# A minibinder against a restriction endonuclease

The surface our binder covers is one face of a helix, together with the neighboring strands and loops, on a restriction endonuclease from Enterobacterales. The helix offers acidic side chains among small and hydrophobic ones, while the strands bring positive charge.

Here is the target: MATVARRCEGVGAGARRSQEINTFPHFGQKIAYLRKIDPFVFEELLLEGFERRGFEVIRNRRYTGDGGIDGRVKIDGQTWLIQAKRYTSYIAVGHVRDFSDLLNATGARGFFCHTGKTREGTKSLIRGDSRMILVSGQKLLDLIATDAPFIPYPGYRPPTEMVHPEQETT

And here is the starting binder, 67 residues long: MTRKERAAQREFNRVAKKYGQFEALLKEIVASALSRGFSREAAYRAATTVIRLLASGAIELSDVHVR

Structure prediction before any mutation:
């Protein structure tokens, strides 16, 4: 009951926050803003980002806190679980390991979306998990943006365009 | 077994009994995880999480593919 009301209440707020984020000129200011907003609004920004690109999104009706699954997205007939975590510093390797274990147990793929920093050891863990894709840094901002392309997984290719140099963050 | 493994197993047993209609699936998830080299703690915790997500509607049976 309350979880459903809060989820519905957050639907329009994502659009307003996306516009507000565009008023900041620098990457760091955009990330700092995301770290401060209401967790439900942050989750909705991500889900709206997928929806704007034509992907089918299934929102969870119940609040499950930072340890739960915030939603699901269907891409090419496959379900991807979405977990959103807000951090002001380094992400917790235990959270990454727990999500990896869940994906393995379900056979699903997943997006781990976060506002934090990633230690090299944690990057190695993520690189070793073919089911998990990290969405952070510029990729996170691209997802949330209304006018930026977003590549959901490595085999997904955009229409013919000039290829940009390698991304510095993942 | 370690203390954490016993706690994870006790929680799994409680949840599997409560959601008996999913017991076979949960046992399959645990067995599959162990065969892939997961610790007992990780296997039980993952299966417990799966059933809680199923019970809450956060995932559906069609989202679960053991193997």
């Amino acid at each position: 009951m309350a979880t459903v009301a809060r989820r519905c209440e957050g639907v329009g707020a994502g659009a307003r926050r996306s516009q507000e984020i565009n008023t900041f000129p620098h990457f760091g200011q955009k990330i700092a803003y995301l770290r401060k907003i209401d967790p439900f609004v942050f989750e909705e920004l991500l889900l709206e980002g997928f929806e704007r690109r034509g992907f089918e999104v299934i929102r969870n009706r119940r609040y499950t806190g930072d340890g739960g699954i915030d939603g699901r997205v269907k891409i090419d007939g496959q379900t991807w679980l979405i977990q959103a975590k807000r951090y002001t510093s380094y992400i917790a390797v235990g959270h990454v390991r727990d999500f990896s274990d869940l994906l393995n147990a379900t056979g699903a793929r997943g997006f781990f979306c976060h506002t934090g920093k990633t230690r090299e050891g944690t990057k190695s863990l993520i690189r070793g998990d073919s089911r998990m894709i990290l969405v952070s840094g510029q990729k996170l901002l691209d997802l949330i943006a209304t006018d930026a392309p977003f590549i959901p997984y490595p085999g997904y290719r955009p229409p013919t365009e000039m290829v940009h140099p390698e991304q510095e963050t993942t | 077994m370690t203390r954490k493994e016993r706690a994870a197993q006790r929680e799994f047993n409680r949840v599997a009994k409560k959601y008996g209609q999913f017991e076979a699936l949960l046992k399959e998830i645990v067995a599959s995880a162990l065969s892939r080299g997961f610790s007992r703690e990780a296997a039980y915790r993952a299966a417990t999480t799966v059933i809680r997500l199923l019970a809450s509607g956060a995932i559906e049976l069609s989202d679960v593919h053991v193997r």

Every structure we discuss is predicted, and every effect on binding is computed from those structures rather than measured.

At the start, the binder's second and third helices lie against the target helix that carries Asp98 through Thr106. The binder's C-terminal loop reaches the target's strands at Arg72, Thr79 and Leu81. Each mutant carries one replacement, and we compare it with the baseline, the best design so far.

## The edges of the target helix

We begin with R45K, in the binder's third helix. Should this replacement be made, recognition of the target is predicted to continue essentially unaltered.

The binder's Arg45 forms a salt bridge with the target's Asp98. Lysine keeps the charge but has less reach, and it finds no lasting partner. The binder's Ala46 also loses contact with the target's Asp101. These losses apparently cost little, but nothing is gained, so Arg45 stays.

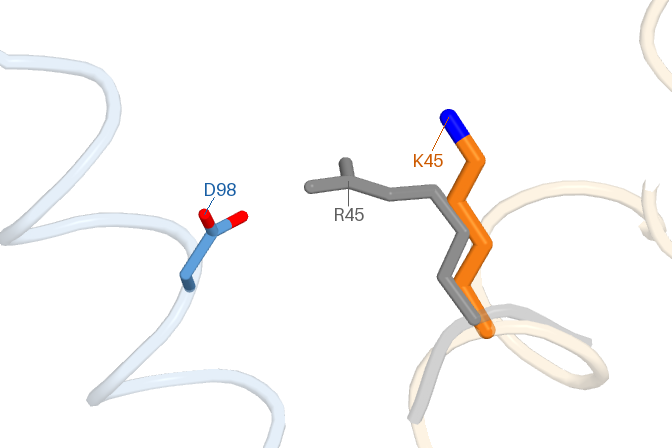
R45K beside Asp98, with the old side chain in gray, the new one in orange and the target in blue. The close-ups each come from a single predicted structure, whose polar contacts are dashed; a bond that most other predictions lack is treated as absent in the text.

Now take V64H, in the binder's C-terminal loop. Its predicted effect on affinity is detrimental.

The binder's Val64 rests against the target's Thr106. With histidine, the binder has no reliable placement, so we cannot read new contacts. A larger, more polar ring may fit poorly where a compact hydrocarbon meets threonine. We keep valine.

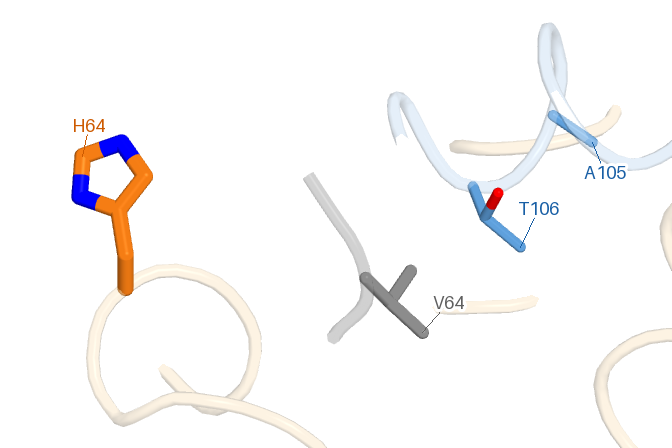
V64H laid onto the baseline pose, with the target's Ala105 and Thr106.

## The binder's helical surface

The next mutant carries E28R, in the second helix. Modeling suggests that the binder retains about the same affinity.

Neither glutamate nor arginine makes steady contact with the target here. Elsewhere, the binder's His65 settles against the target's Gly107, without evident benefit. This position tolerates a charge reversal, and the baseline stands.

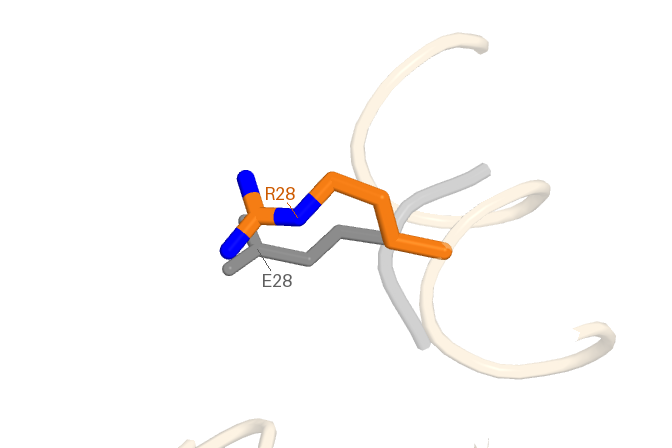
E28R, with no target residue close enough to be drawn.

Consider the same reversal in the third helix, E41R. In this model, it appears to leave the binder better at binding the target.

The contacts do not explain why. Neither side chain engages the target, and the binder's Ile29 actually loses its packing against the target's Ala105. Removing a negative charge may ease longer-range repulsion from the target's Asp98 and Asp101, or may suit the binder's own fold. E41R joins the baseline.

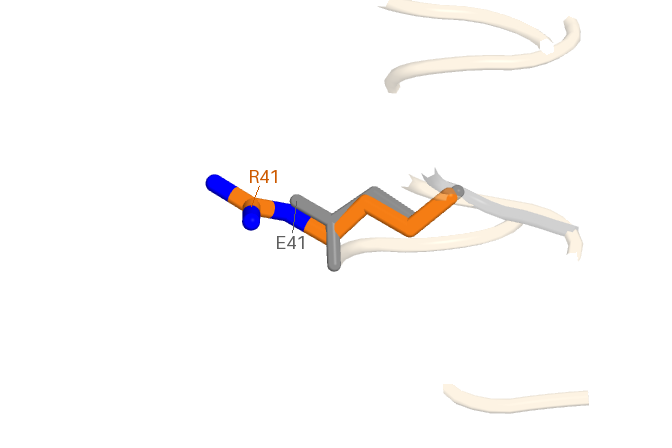
E41R, with no target residue near enough to show.

## The loop over the strands, and the third helix

We turn to I59L, in the C-terminal loop. If the binder is given this replacement, it is expected to bind the target far better.

The binder's Ile59 packs against the target's Leu81, whereas leucine only grazes the target's Arg72, Leu81 and Thr106. Tighter packing therefore does not account for the gain. Leucine branches farther from the backbone than isoleucine, so perhaps it lets the loop settle more comfortably. We carry I59L forward with E41R.

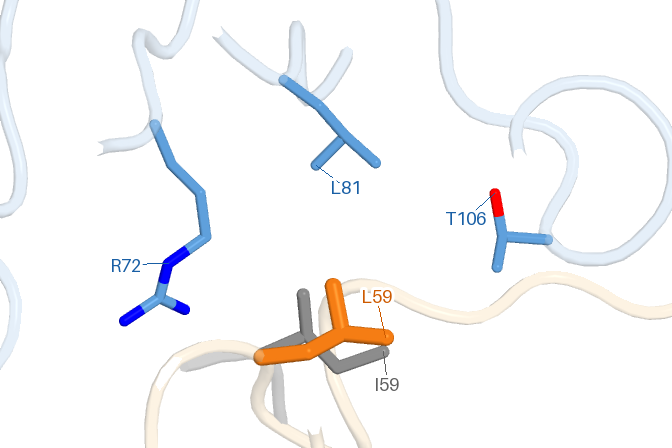
I59L among the target's Arg72, Leu81 and Thr106.

Back in the third helix, should R41Y be made, predicted recognition of the target stays about the same.

Tyrosine, like arginine, has no stable partner on the target. Since a neutral ring does as well as a positive side chain, the earlier gain here plausibly comes from losing glutamate. Arg41 remains in the baseline.

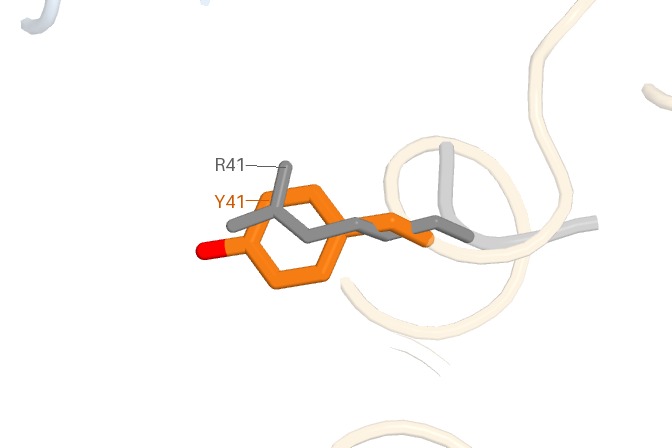
R41Y, with no target residue within drawing range.

Next is D63E, in the loop. The computed effect on affinity is strongly detrimental.

In the baseline, the binder's Asp63 forms salt bridges with the target's Arg72 and Lys74, and both hydrogen-bonds to and rests against the target's Thr79. Glutamate keeps the charge and adds a methylene, yet the mutant has no dependable bound arrangement. The extra length and flexibility may be hard to accommodate on this particular baseline, though we have no contacts to confirm that. Asp63 stays.

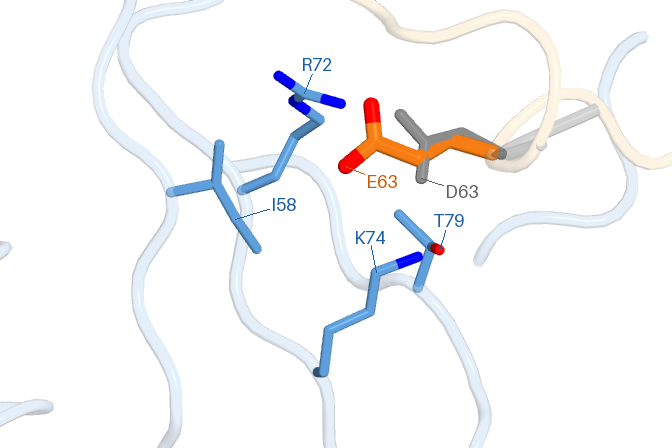
D63E laid onto the baseline pose, with the target's Ile58, Arg72, Lys74 and Thr79.

Earlier in that loop comes G57L. Modeling suggests that the binder loses a great deal of affinity.

The binder's Gly57 only brushes the target's Arg72, and with leucine the position of the whole binder becomes uncertain. Glycine can adopt backbone angles that strain other residues, so it may supply a turn the loop needs. Leucine could also simply be too bulky. We retain glycine.

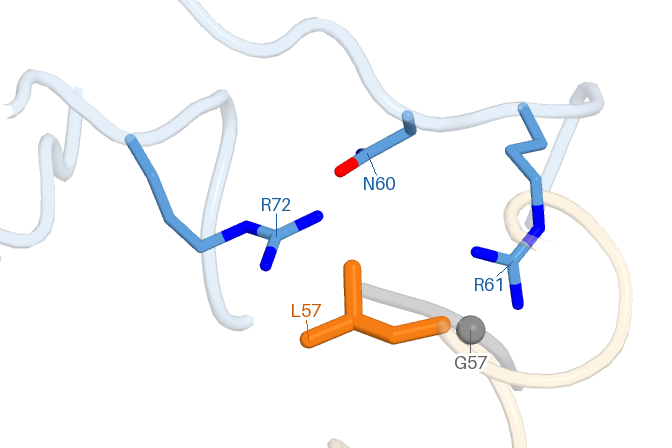
G57L laid onto the baseline pose, near the target's Asn60, Arg61 and Arg72.

## Opposite the target's Asp101

Now we try A42L, in the third helix. In this model, it appears to leave the binder much worse at binding the target.

The binder's Ala42 makes glancing contact with the target's Asp101. The leucine mutant yields no trustworthy complex. A reasonable inference is that a large hydrophobic group crowds the carboxylate and screens it from water without offering it a partner. Alanine stays.

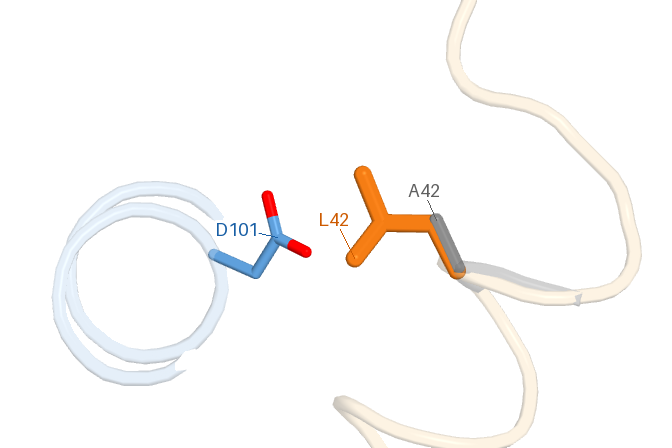
A42L laid onto the baseline pose, beside the target's Asp101.

One helical turn along, if the binder is given A46R, it is predicted to bind far more weakly.

The binder's Ala46 sits directly against the target's Asp101. You might expect arginine to make a salt bridge, but no convincing placement emerges. Opposite charges need room to pair, and a gap that fits a methyl group probably cannot hold arginine. The baseline is unchanged.

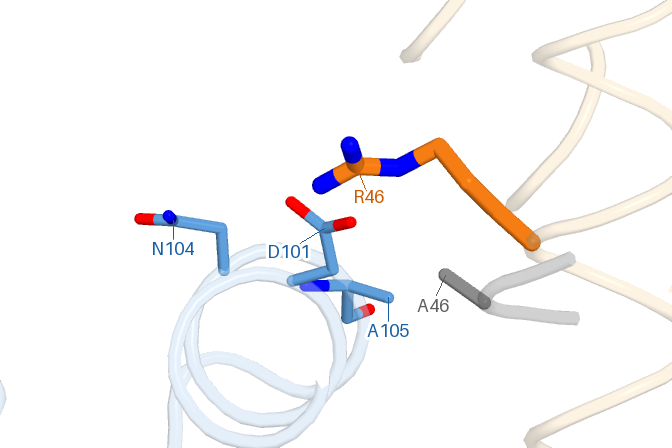
A46R with the target's Asp101, Asn104 and Ala105.

## Around the target's Arg72

We return to the loop with D63T. Should it be made, recognition of the target is expected to deteriorate sharply.

Threonine can hydrogen-bond, but it lacks the charge with which the binder's Asp63 pairs with the target's Arg72 and Lys74. The mutant cannot be placed with confidence. Losing those salt bridges is a plausible cause, and we keep aspartate.

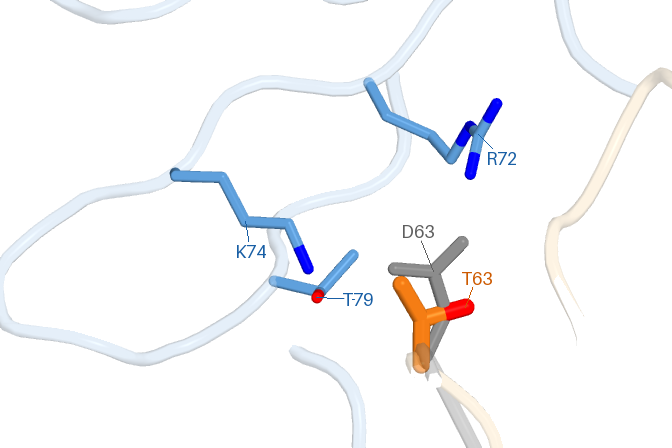
D63T laid onto the baseline pose, with the target's Arg72, Lys74 and Thr79.

For E60D, in the same loop, no appreciable effect on affinity is expected.

The binder's Glu60 just skims the target's Arg72, and the shorter aspartate does likewise. With the charge preserved and the contact so light, length seems to matter little. Glu60 stays.

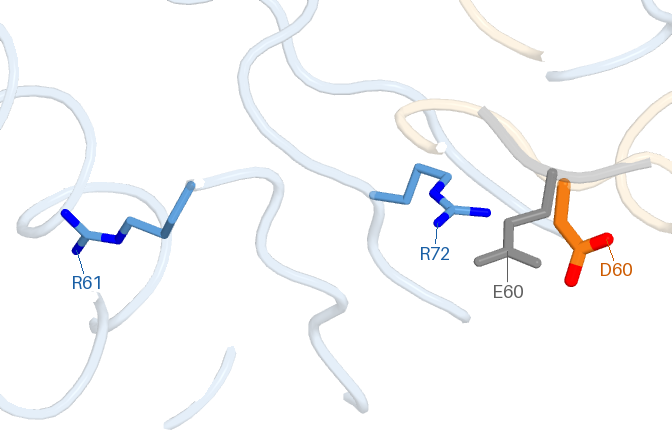
E60D near the target's Arg61 and Arg72.

Close by is A58I. Modeling suggests that the binder keeps roughly the affinity it has.

The binder's Ala58 hydrogen-bonds through its backbone to the target's Arg72. Isoleucine instead lies against the target's own Ile58, along with its Asn60, Gly71 and Arg72, and the binder's Leu59 now packs against the target's Leu81. In exchange, the binder's Asp63 loses its salt bridge to the target's Arg72, while the binder's Ala46 and Val64 lose their packing against the target's Asp101 and Thr106, respectively. Gains and losses seem to cancel, so we keep alanine.

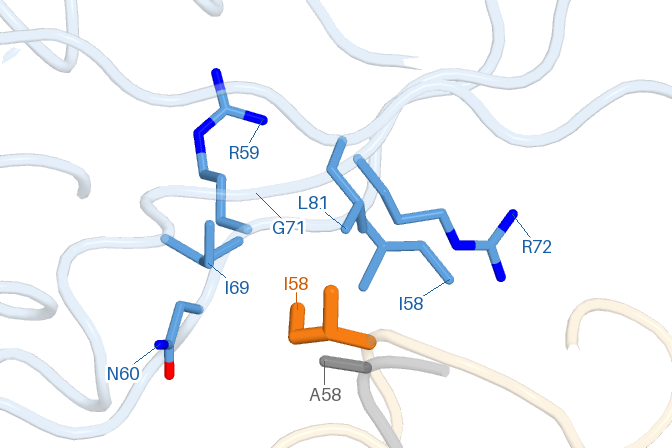
A58I, with the old binder laid onto the new pose, among target residues including Ile58, Asn60, Gly71, Arg72 and Leu81.

## The face of the target helix

Now consider A33M, in the binder's second helix. In this model, it appears to leave the binder far better at binding the target.

The binder's Ala33 has no sustained contact with the target, whereas methionine reaches the target's Asp101 and Ala105. Its flexible, unbranched side chain probably fills space that alanine leaves empty. The binder's Phe38 gives up its contact with the target's Asp101, and the binder's Arg36 comes near the similarly charged Arg131 of the target, but the new packing apparently outweighs both. A33M enters the baseline.

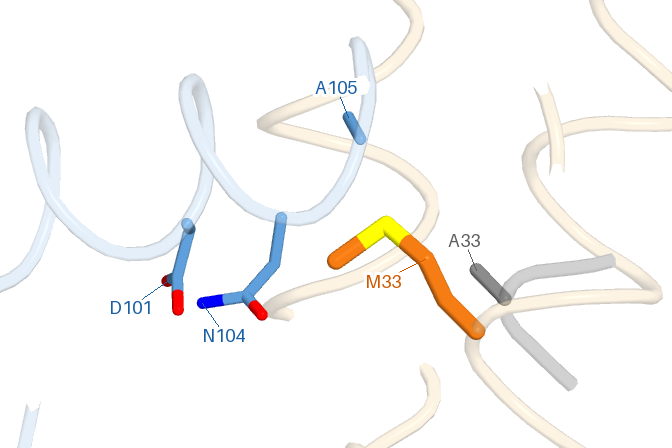
A33M with the target's Asp101, Asn104 and Ala105.

## The basic patch on the strands

On this baseline we revisit D63E. If the binder is given it now, it is predicted to bind about as well as without it.

Glutamate preserves the salt bridges to the target's Arg72 and Lys74, keeps the hydrogen bond and packing with its Thr79, and also lies against Arg72. So a replacement that is very costly on the earlier baseline is tolerated here. The two baselines differ only by A33M, which suggests that firmer packing at the helix lets the loop accommodate a longer acid. Asp63 is retained.

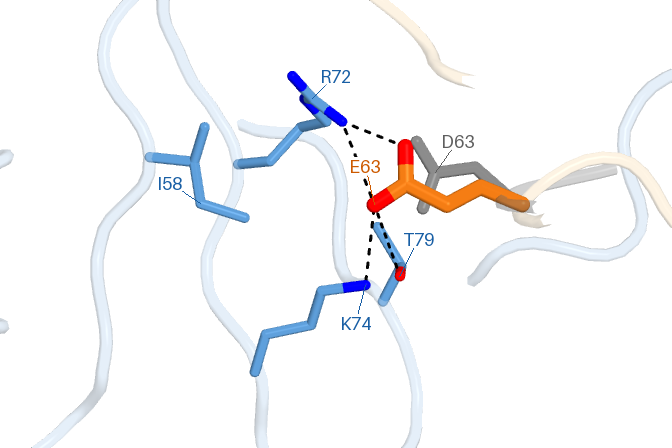
D63E with the target's Ile58, Arg72, Lys74 and Thr79.

At the same position, should D63G be made, predicted recognition of the target deteriorates severely.

Glycine removes the side chain that engages the target's Arg72, Lys74 and Thr79, and the model no longer settles on a credible complex. Even with Met33, the binder seems to need a carboxylate here, though added backbone flexibility may also contribute. The baseline stands.

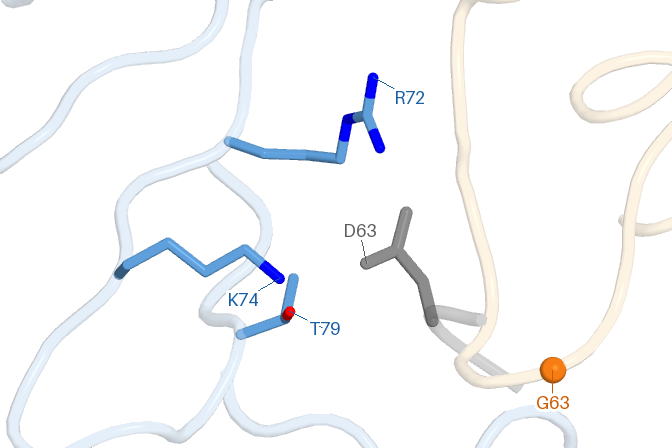
D63G laid onto the baseline pose, with the target's Arg72, Lys74 and Thr79.

## The whole interface

The best design in the series combines A33M, E41R and I59L. It ranks far above the start in predicted binding, and its interface is modeled with confidence.

Here is its sequence: MTRKERAAQREFNRVAKKYGQFEALLKEIVASMLSRGFSRRAAYRAATTVIRLLASGALELSDVHVR

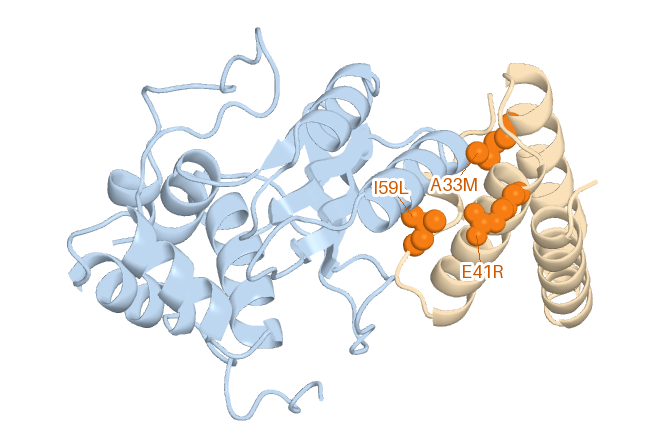
The whole final complex, with the target in pale blue, the binder in pale orange and the side chains that differ from the start as orange spheres.

So what does this target want? Along its helix, the predictions favor methionine at binder position 33, reaching the target's Asp101 and Ala105, with small residues at binder positions 42 and 46. Around these, the binder's Ile29 meets the target's Ala105, its Arg36 and Phe38 meet Asn104, and its Thr49 and Leu53 cover Leu102. The binder's Arg45 pairs with the target's Asp98, although lysine does about as well without that bridge.

At the strands, the predictions favor an acid at binder position 63, facing the target's Arg72, Lys74 and Thr79, with aspartate the safer choice. The binder's surrounding loop does better with glycine than leucine at 57, leucine than isoleucine at 59, and valine than histidine at 64. Backbone hydrogen bonds from its Ala58 and His65 tie it to the target's Arg72 and Thr106.

The binder choices they disfavor are bulk at 42, 46 or 57, an uncharged residue at 63, and glutamate at 41, even though that last position makes no steady contact with the target.